# Designing an antibody Fv against ribosomal protein uS8

Target, bacterial small ribosomal subunit protein uS8: MVTHSDPISDLLIRIKNAGNRSHSSTRIPHFNFGEDILKVLASEGWINGYETIGEKHPGKFLVVSLKYTISDSGDRIPLIQNLKRVSKPSRRVYLKRDEVKRVINGLGTGLISTSQGLLPDREAKKKGLGGEYVAVII

Starting Fv: VH: EVQLVESGGGLVQPGGSLRLSCAASGFSILMDEIHWVRQAPGKGLEWVASILDVIGLTSYADSVKGRFTISADTSKNTAYLQMNSLRAEDTAVYYCARDADSPLPLDYFAYWGQGTLVTVSS VL: DIQMTQSPSSLSASVGDRVTITCRASQSIGDDLAWYQQKPGKAPKLLIYSASTLQSGVPSRFSGSRSGTDFTLTISSLQPEDFATYYCQQHDYPPITFGQGTKVEIK

Computed backbone of the complex, before any changes:
């Protein structure tokens, strides 16, 4: 498949695929905004954490530790059920401060790029900040 | 297996209203964009509207803005198209459609319903 | 809006013929073009996306290509089941737009 460069979508897809295959971790080529995304995912409790490997590009990576729960039948279920890129290179999505709403009453997380950096929807709403709607996690 | 089933089409007078339904199965409409695409008899395809329900994001073609409203009820896994102030040029088969199973978010449609006919005539 | 102009509007061909259908975009859309097949009374069926990528389950006799803003759908050896109308669709920039269609008839 020939795809356009979209490192944010690539990061989201790698996390989703690794969770679906029950991997303990996945690696992503490092980029600054990618690290910002992972910080929010960790602070919101969606992943166990991340670490940076390598000191210099192109060998610098983010290694994401995925989080799972155990179903009633004993199956390992990824905590992240789904992720979706919202604002796409071909169609950007911006919200005004009064348009920011909680995802599924707080059971999900929206990632909003604001003047104060990348924030989860709960913090953006609390601070009265709008911005670019990057992705949604549930 | 992914399925989309439209219903609610019929005959309506100009200025009237009609609500179409798109019942989905095999996936949740919460996180996948649902689109409406219409085709006038003997004519080509025209995109009408889309929704990403999880964040309430909607988009409309200029030809239907202010007259049509797309919505979803995730508990019923069903999307809706409320069509008001209908005109003769709204006569078409209305399809609901979903993006392909792509690793990247692209706007092309691998899944289509069977369509429902809306006829706007006196 | 990005206008998609298909040619020809219709054609007739024999089983085994090589058939080409062209779609021109009114501005650059990169490779963000899909091709659909539609048979009478049925919904469209996705054949090709991203200009040249074959959808799963589609026969290999279908192929797509791009030269600038001109896109081509090729059927290398036309089969009886390929009687249909074919549409291109750009997926680069909102709103989504389709070509007007090309009807392929089998002699």
């Amino acid at each position: 498949m020939v795809t356009h460069s979209d490192p944010i979508s690539d990061l989201l897809i790698r996390i989703k695929n690794a969770g679906n295959r029950s991997h303990s971790s996945t690696r992503i080529p490092h980029f600054n905004f990618g690290e910002d995304i992972l910080k929010v995912l960790a602070s919101e409790g969606w992943i166990n954490g991340y670490e940076t490997i390598g000191e210099k590009h192109p060998g610098k990576f983010l290694v994401v530790s995925l989080k799972y729960t155990i179903s009633d039948s004993g199956d390992r279920i990824p905590l992240i059920q789904n992720l979706k890129r919202v604002s796409k290179p071909s169609r950007r999505v911006y919200l005004k401060r009064d348009e920011v709403k909680r995802v599924i009453n707080g059971l999900g997380t929206g990632l909003i790029s604001t003047s104060q950096g990348l924030l989860p929807d709960r913090e953006a709403k609390k601070k009265g900040l709008g911005g670019e709607y990057v992705a949604v996690i549930i | 297996e992914v399925q989309l089933v439209e219903s609610g089409g019929g005959l309506v007078q100009p200025g009237g209203s009609l609500r179409l339904s798109c019942a989905a199965s095999g996936f949740s409409i919460l996180m996948d964009e649902i689109h409406w695409v219409r085709q006038a008899p003997g004519k080509g395809l025209e995109w009408v509207a889309s929704i990403l329900d999880v964040i309430g994001l909607t988009s409309y073609a200029d030809s239907v803005k202010g007259r049509f409203t797309i919505s979803a009820d995730t508990s019923k896994n069903t999307a809706y198209l409320q069509m008001n102030s209908l005109r003769a040029e709204d006569t078409a088969v209305y399809y609901c459609a979903r993006d392909a199973d792509s690793p990247l978010p692209l706007d092309y449609f691998a899944y289509w319903g069977q369509g429902t006919l809306v006829t706007v005539s006196s | 809006d990005i206008q998609m102009t298909q040619s020809p509007s219709s054609l007739s061909a024999s089983v085994g013929d090589r058939v080409t259908i062209t779609c021109r975009a009114s501005q650059s859309i990169g490779d963000d073009l899909a091709w659909y097949q539609q048979k009478p009374g049925k919904a469209p069926k996705l054949l090709i996306y991203s200009a040249s990528t074959l959808q799963s389950g589609v026969p290999s006799r279908f192929s797509g290509s791009r030269s600038g803003t001109d896109f081509t759908l090729t059927i290398s050896s036309l089969q009886p089941e390929d009687f249909a109308t074919y549409y291109c669709q750009q997926h680069d920039y909102p709103p989504i737009t389709f070509g007007q269609g090309t009807k392929v008839e089998i002699k």

The site centres on target K84 and R85, on a strand leading into a loop that carries K88 and R91. Alongside these basic residues, the target offers hydrophobic surface at V86, V93, I104, Y133, V136 and I138, and on a helix at I13. The heavy chain makes most of the starting contacts.

All structures and outcomes here are computed rather than measured, with binding changes reflecting how a model rates each variant's interface. Numbering is sequential along each chain, and each mutant is compared with the parent sequence, the best design so far.

## 1. Heavy-chain L30D and S59G

On this prediction, L30D with S59G would make binding much weaker. In the parent sequence, heavy-chain L30 grazes target I104 and I138, and heavy-chain S59 grazes target R91. The mutant cannot be placed reliably, so a penalty for putting charge beside hydrophobic surface is only a guess. Neither change is kept.

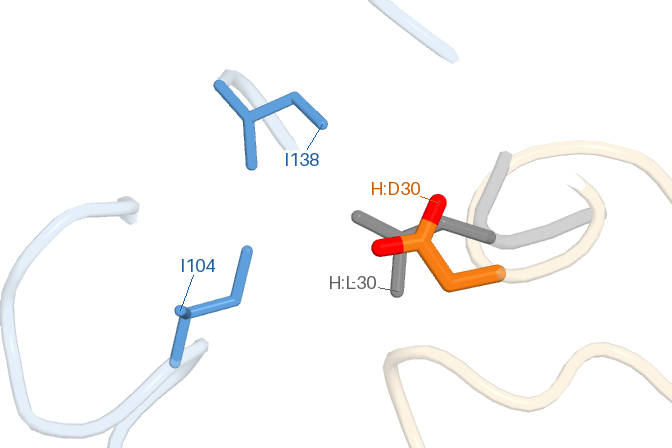
Heavy-chain L30D, with the old side chain gray, the new one orange, and target I104 and I138 blue. Dashes in these pictures mark polar contacts in a single prediction; the description keeps to bonds found in a majority of the models.

## 2. Heavy-chain L52F and P105R

Against the target, the L52F/P105R form is predicted to perform better than the parent sequence. In CDR-H2, F52 keeps leucine's contact with target K84 and also reaches V136. In CDR-H3, P105 lies against target R85 and K88, whereas R105 rests on target K84 and hydrogen-bonds to the backbone of R85 and V86. These gains plausibly outweigh placing a positive charge near target K88, though their shares are unknown. Both changes carry forward.

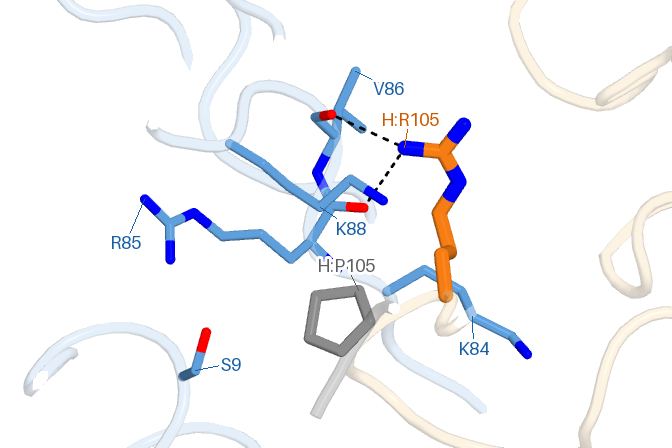
Heavy-chain P105R with target K84, R85, V86 and K88.

## 3. Heavy-chain D101W and L104W

The modelled interaction between the target and the D101W/L104W variant suffers badly. In CDR-H3, W101 exchanges faint contact with target K16 and K84 for faint contact with L83, while W104 covers target S9 and I13 as leucine does. Heavy-chain R105 loses its hydrogen bond to the target R85 backbone, suggesting that the bulky rings displace the loop. The parent sequence stands.

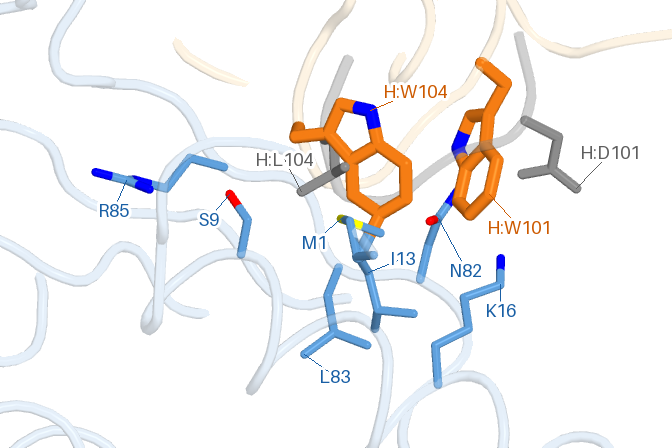
Heavy-chain D101W and L104W with target S9, I13, K16 and L83.

## 4. Heavy-chain D32Q and A110E

At a first look, D32Q with A110E seems to help predicted binding. CDR-H1 position 32 gives up a salt bridge to target K84, and CDR-H3 position 110 has no lasting target contact in either form. A backbone hydrogen bond to target K84 shifts from heavy-chain S102 to M31. The contacts do not clearly explain the gain. Both changes join the parent sequence.

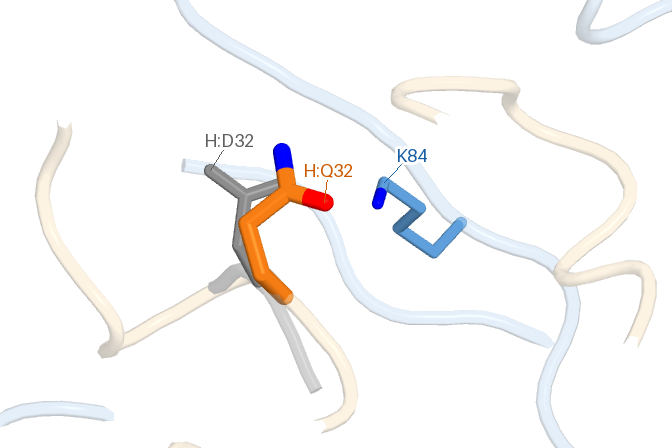
Heavy-chain D32Q with target K84.

## 5. Heavy-chain E33W and V54L

E33W with V54L would, on this prediction, weaken binding greatly. Heavy-chain W33 only brushes target K84, where glutamate has no stable contact, and L54 adds target V103 to valine's I104 and V136. However, heavy-chain L30 comes off target I104, and heavy-chain I55 off target V136. The larger side chains may crowd their neighbours. Both are dropped.

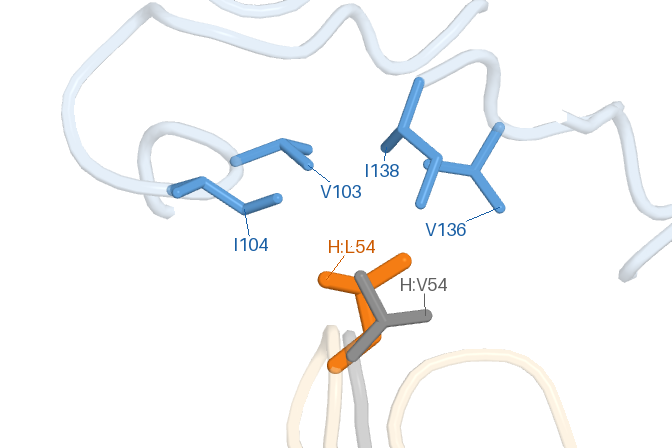
Heavy-chain V54L with target V103, I104, V136 and I138.

## 6. Heavy-chain P103V and R105Y

The P103V/R105Y form performs far worse than the parent sequence in the model. Heavy-chain V103 retains proline's contacts with target L12, I13, K16 and L83. Heavy-chain Y105 lies against target K84, K88 and R91, but lacks arginine's hydrogen bonds to the R85 and V86 backbone. That loss may matter more than the relief of charge repulsion. Neither change is kept.

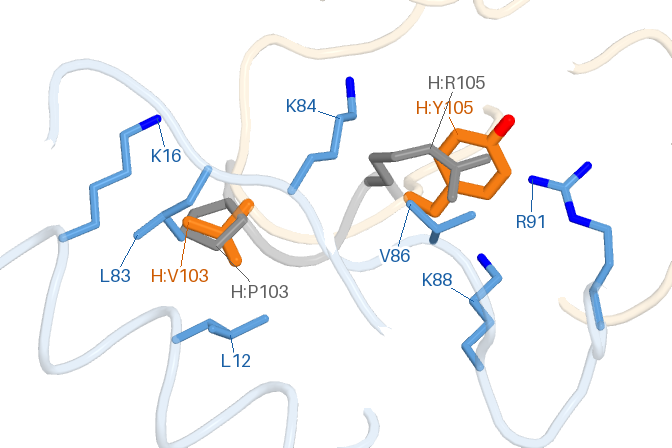
Heavy-chain P103V and R105Y with target L12, K16, K84, V86, K88 and R91.

## 7. Heavy-chain S50E and L104W

The predicted interaction with the S50E/L104W variant suffers. Heavy-chain E50 forms a salt bridge to target R91 that serine cannot, and W104 spreads beyond target S9 and I13 to V2 and D6. These added contacts do not explain the decline, although tryptophan at 104 also features in mutant 3. The parent sequence is unchanged.

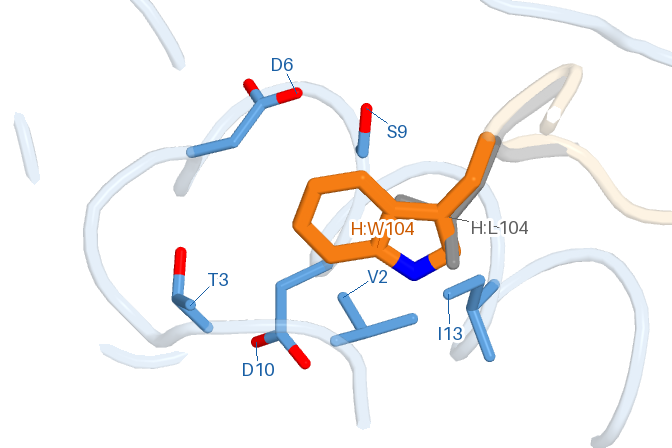
Heavy-chain L104W with target V2, D6, S9 and I13.

## 8. Heavy-chain L57Y and P103T

L57Y with P103T seems to hurt predicted binding severely. Heavy-chain Y57 sits on target V93, as leucine does. Heavy-chain T103 hydrogen-bonds to target K16 but loses proline's packing against K16 and L83, and heavy-chain V54 leaves target I104. Poorer hydrophobic packing is a possible cause, and either change could contribute. Both are discarded.

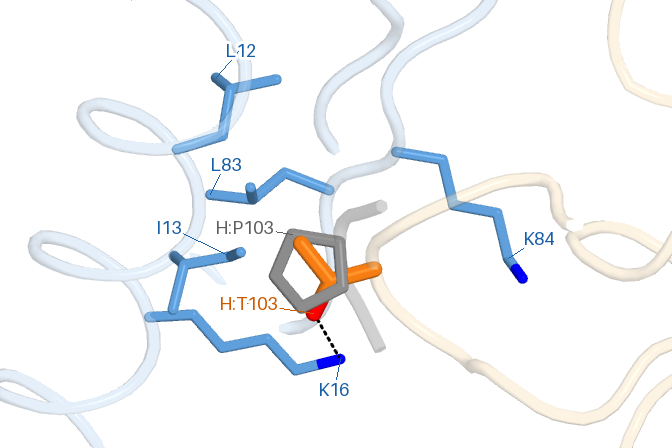
Heavy-chain P103T with target L12, I13, K16 and L83.

## 9. Heavy-chain S50N and L57G

On this prediction, S50N with L57G would make binding weaker. Heavy-chain N50 gains only a glancing contact with target R91, while G57 has no side chain to cover target V93. Heavy-chain V54 again leaves target I104, so CDR-H2 appears to lose packing with little in return. The parent sequence stays.

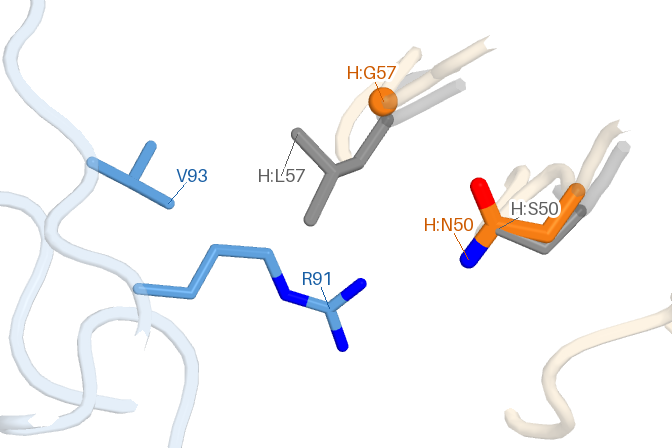
Heavy-chain S50N and L57G with target R91 and V93.

## 10. Heavy-chain L57D and D101G

Against the target, the L57D/D101G form is expected to perform far worse than the parent sequence. Heavy-chain D57 trades packing on target V93 for a salt bridge to R91. Heavy-chain D101, by now salt-bridged to target K84, becomes a glycine offering only a backbone hydrogen bond. The new charge pair apparently cannot repay these losses, and neither change is kept.

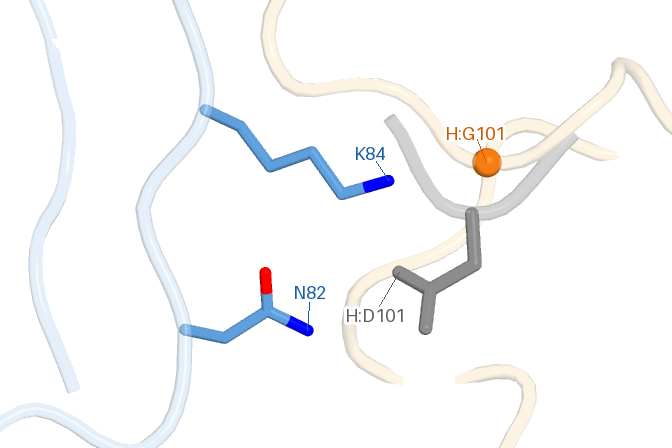
Heavy-chain D101G with target N82 and K84.

## 11. Heavy-chain I55V and L104I

The computed interaction with the I55V/L104I variant is essentially unaffected. Heavy-chain V55 still meets target V86, Y133 and V136, and heavy-chain I104 still meets target S9 and I13. Both surfaces seem to accept a similar aliphatic side chain. With no clear gain, the parent sequence stands.

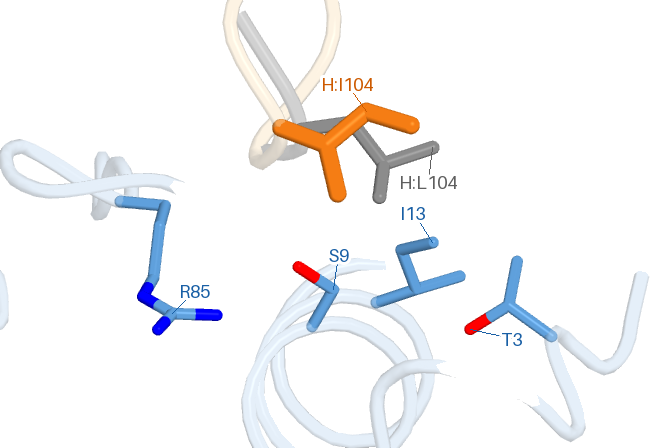
Heavy-chain L104I with target T3, S9, I13 and R85.

## 12. Heavy-chain F52I and L104G

At a first look, F52I with L104G seems to hurt predicted binding. Heavy-chain I52 loses target V136 and only skims K84, while G104 keeps just a light touch on target S9 and I13. Heavy-chain R105 also loses its bond to the target R85 backbone. The smaller residues probably leave the interface underfilled. Both are dropped.

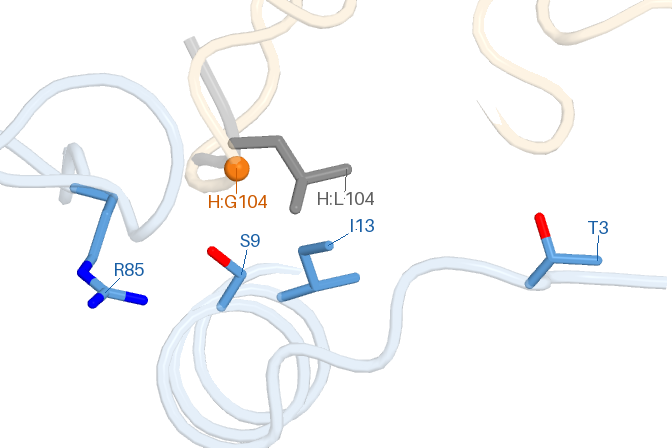
Heavy-chain L104G with target T3, S9, I13 and R85.

## 13. Heavy-chain S102G and P103I

On this prediction, S102G with P103I would leave binding about the same. Heavy-chain G102 makes a backbone hydrogen bond to target K84, which serine only grazes. Heavy-chain I103 keeps proline's contacts and adds target K84, but neighbouring L104 lifts off target S9 and I13. Gains and losses may cancel, and the parent sequence is retained.

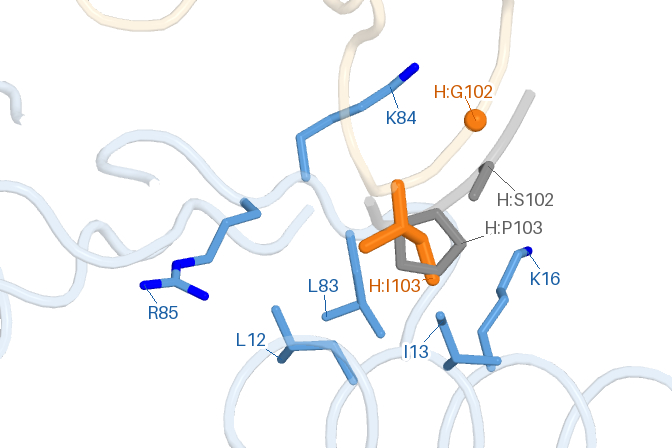
Heavy-chain S102G and P103I with target L12, I13, K16, L83, K84 and R85.

## 14. Heavy-chain F52L and R105P

The F52L/R105P form, which reverses mutant 2, is predicted to perform worse than the parent sequence. Heavy-chain L52 no longer reaches target V136, and P105 cannot supply arginine's hydrogen bonds to the target R85 and V86 backbone. This supports the value of the F52/R105 pair without separating its members. The reversal is not kept.

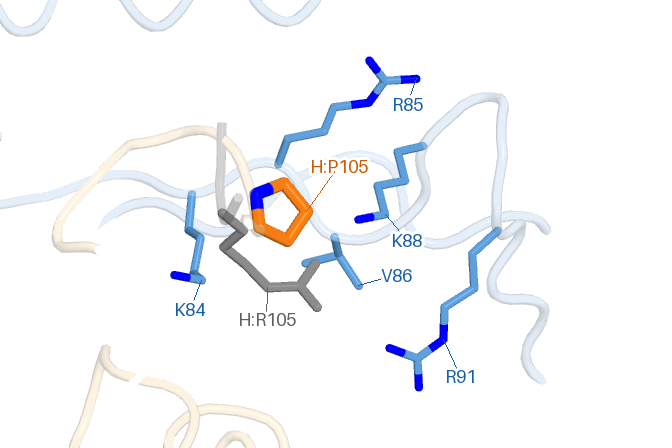
Heavy-chain R105P with target K84, R85, V86, K88 and R91.

## 15. Heavy-chain D53P and A100P

The modelled interaction between the target and the D53P/A100P variant benefits. Before and after, heavy-chain position 53 has no stable target contact and position 100 only brushes target K84. Heavy-chain R105 gains packing against target V86. Direct contacts explain little, but the prolines may hold CDR-H2 and CDR-H3 in suitable shapes. Both changes carry forward.

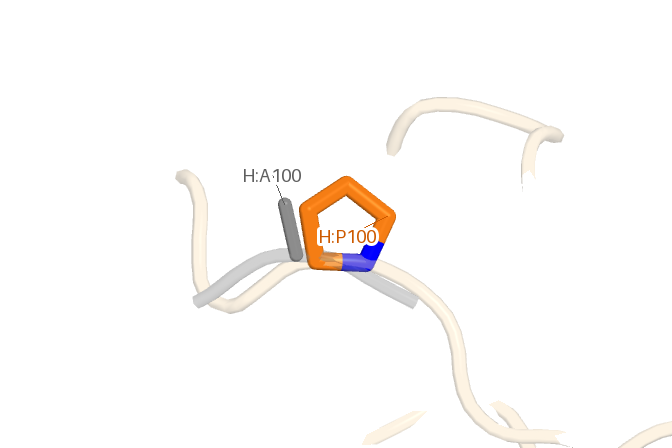
Heavy-chain A100P, with no target residue near enough to be drawn.

## The final design

Mutant 15 is the best overall, and is predicted to bind far better than the starting Fv. It carries heavy-chain D32Q, L52F, D53P, A100P, P105R and A110E.

Final Fv: VH: EVQLVESGGGLVQPGGSLRLSCAASGFSILMQEIHWVRQAPGKGLEWVASIFPVIGLTSYADSVKGRFTISADTSKNTAYLQMNSLRAEDTAVYYCARDPDSPLRLDYFEYWGQGTLVTVSS VL: DIQMTQSPSSLSASVGDRVTITCRASQSIGDDLAWYQQKPGKAPKLLIYSASTLQSGVPSRFSGSRSGTDFTLTISSLQPEDFATYYCQQHDYPPITFGQGTKVEIK

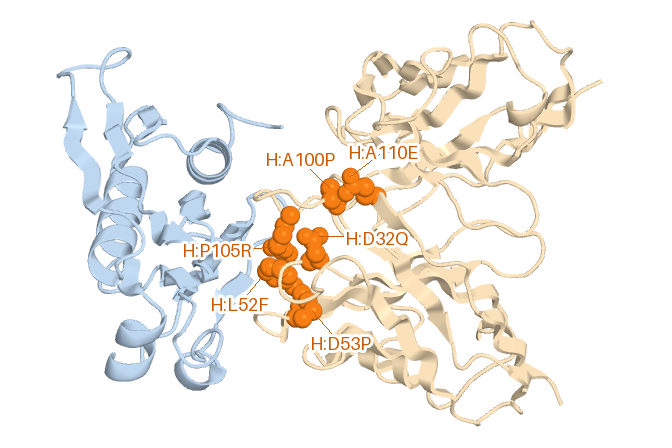
The final complex, with the target pale blue, the Fv pale orange, and side chains that differ from the start as orange spheres.

## What this target wants from a binder

The predictions favor close hydrophobic packing around target V136 and its neighbours, supplied by heavy-chain M31, an aromatic at 52 and compact aliphatics at 54 and 55, with heavy-chain L57 covering target V93. The target helix suits proline at heavy-chain 103 (or isoleucine, alongside G102) and leucine or isoleucine at 104.

Along the target strand, they favor hydrogen bonds to the backbone, from the main chain of heavy-chain 103 and from arginine at 105, despite the positive charge nearby. Acidic heavy-chain D101 and D107 pair with target K84 and K88, while light-chain D92, Y93 and P94 meet target S90 and R91. Prolines at heavy-chain 53 and 100 are favored together, as are Q32 and E110.

Because every change comes with a partner, the cautions are tentative. The predictions disfavor mutants that put tryptophan at heavy-chain 33, 101 or 104, strip the side chain from 57 or 104, or replace R105. An extra salt bridge to target R91 is no sure route to better predicted binding.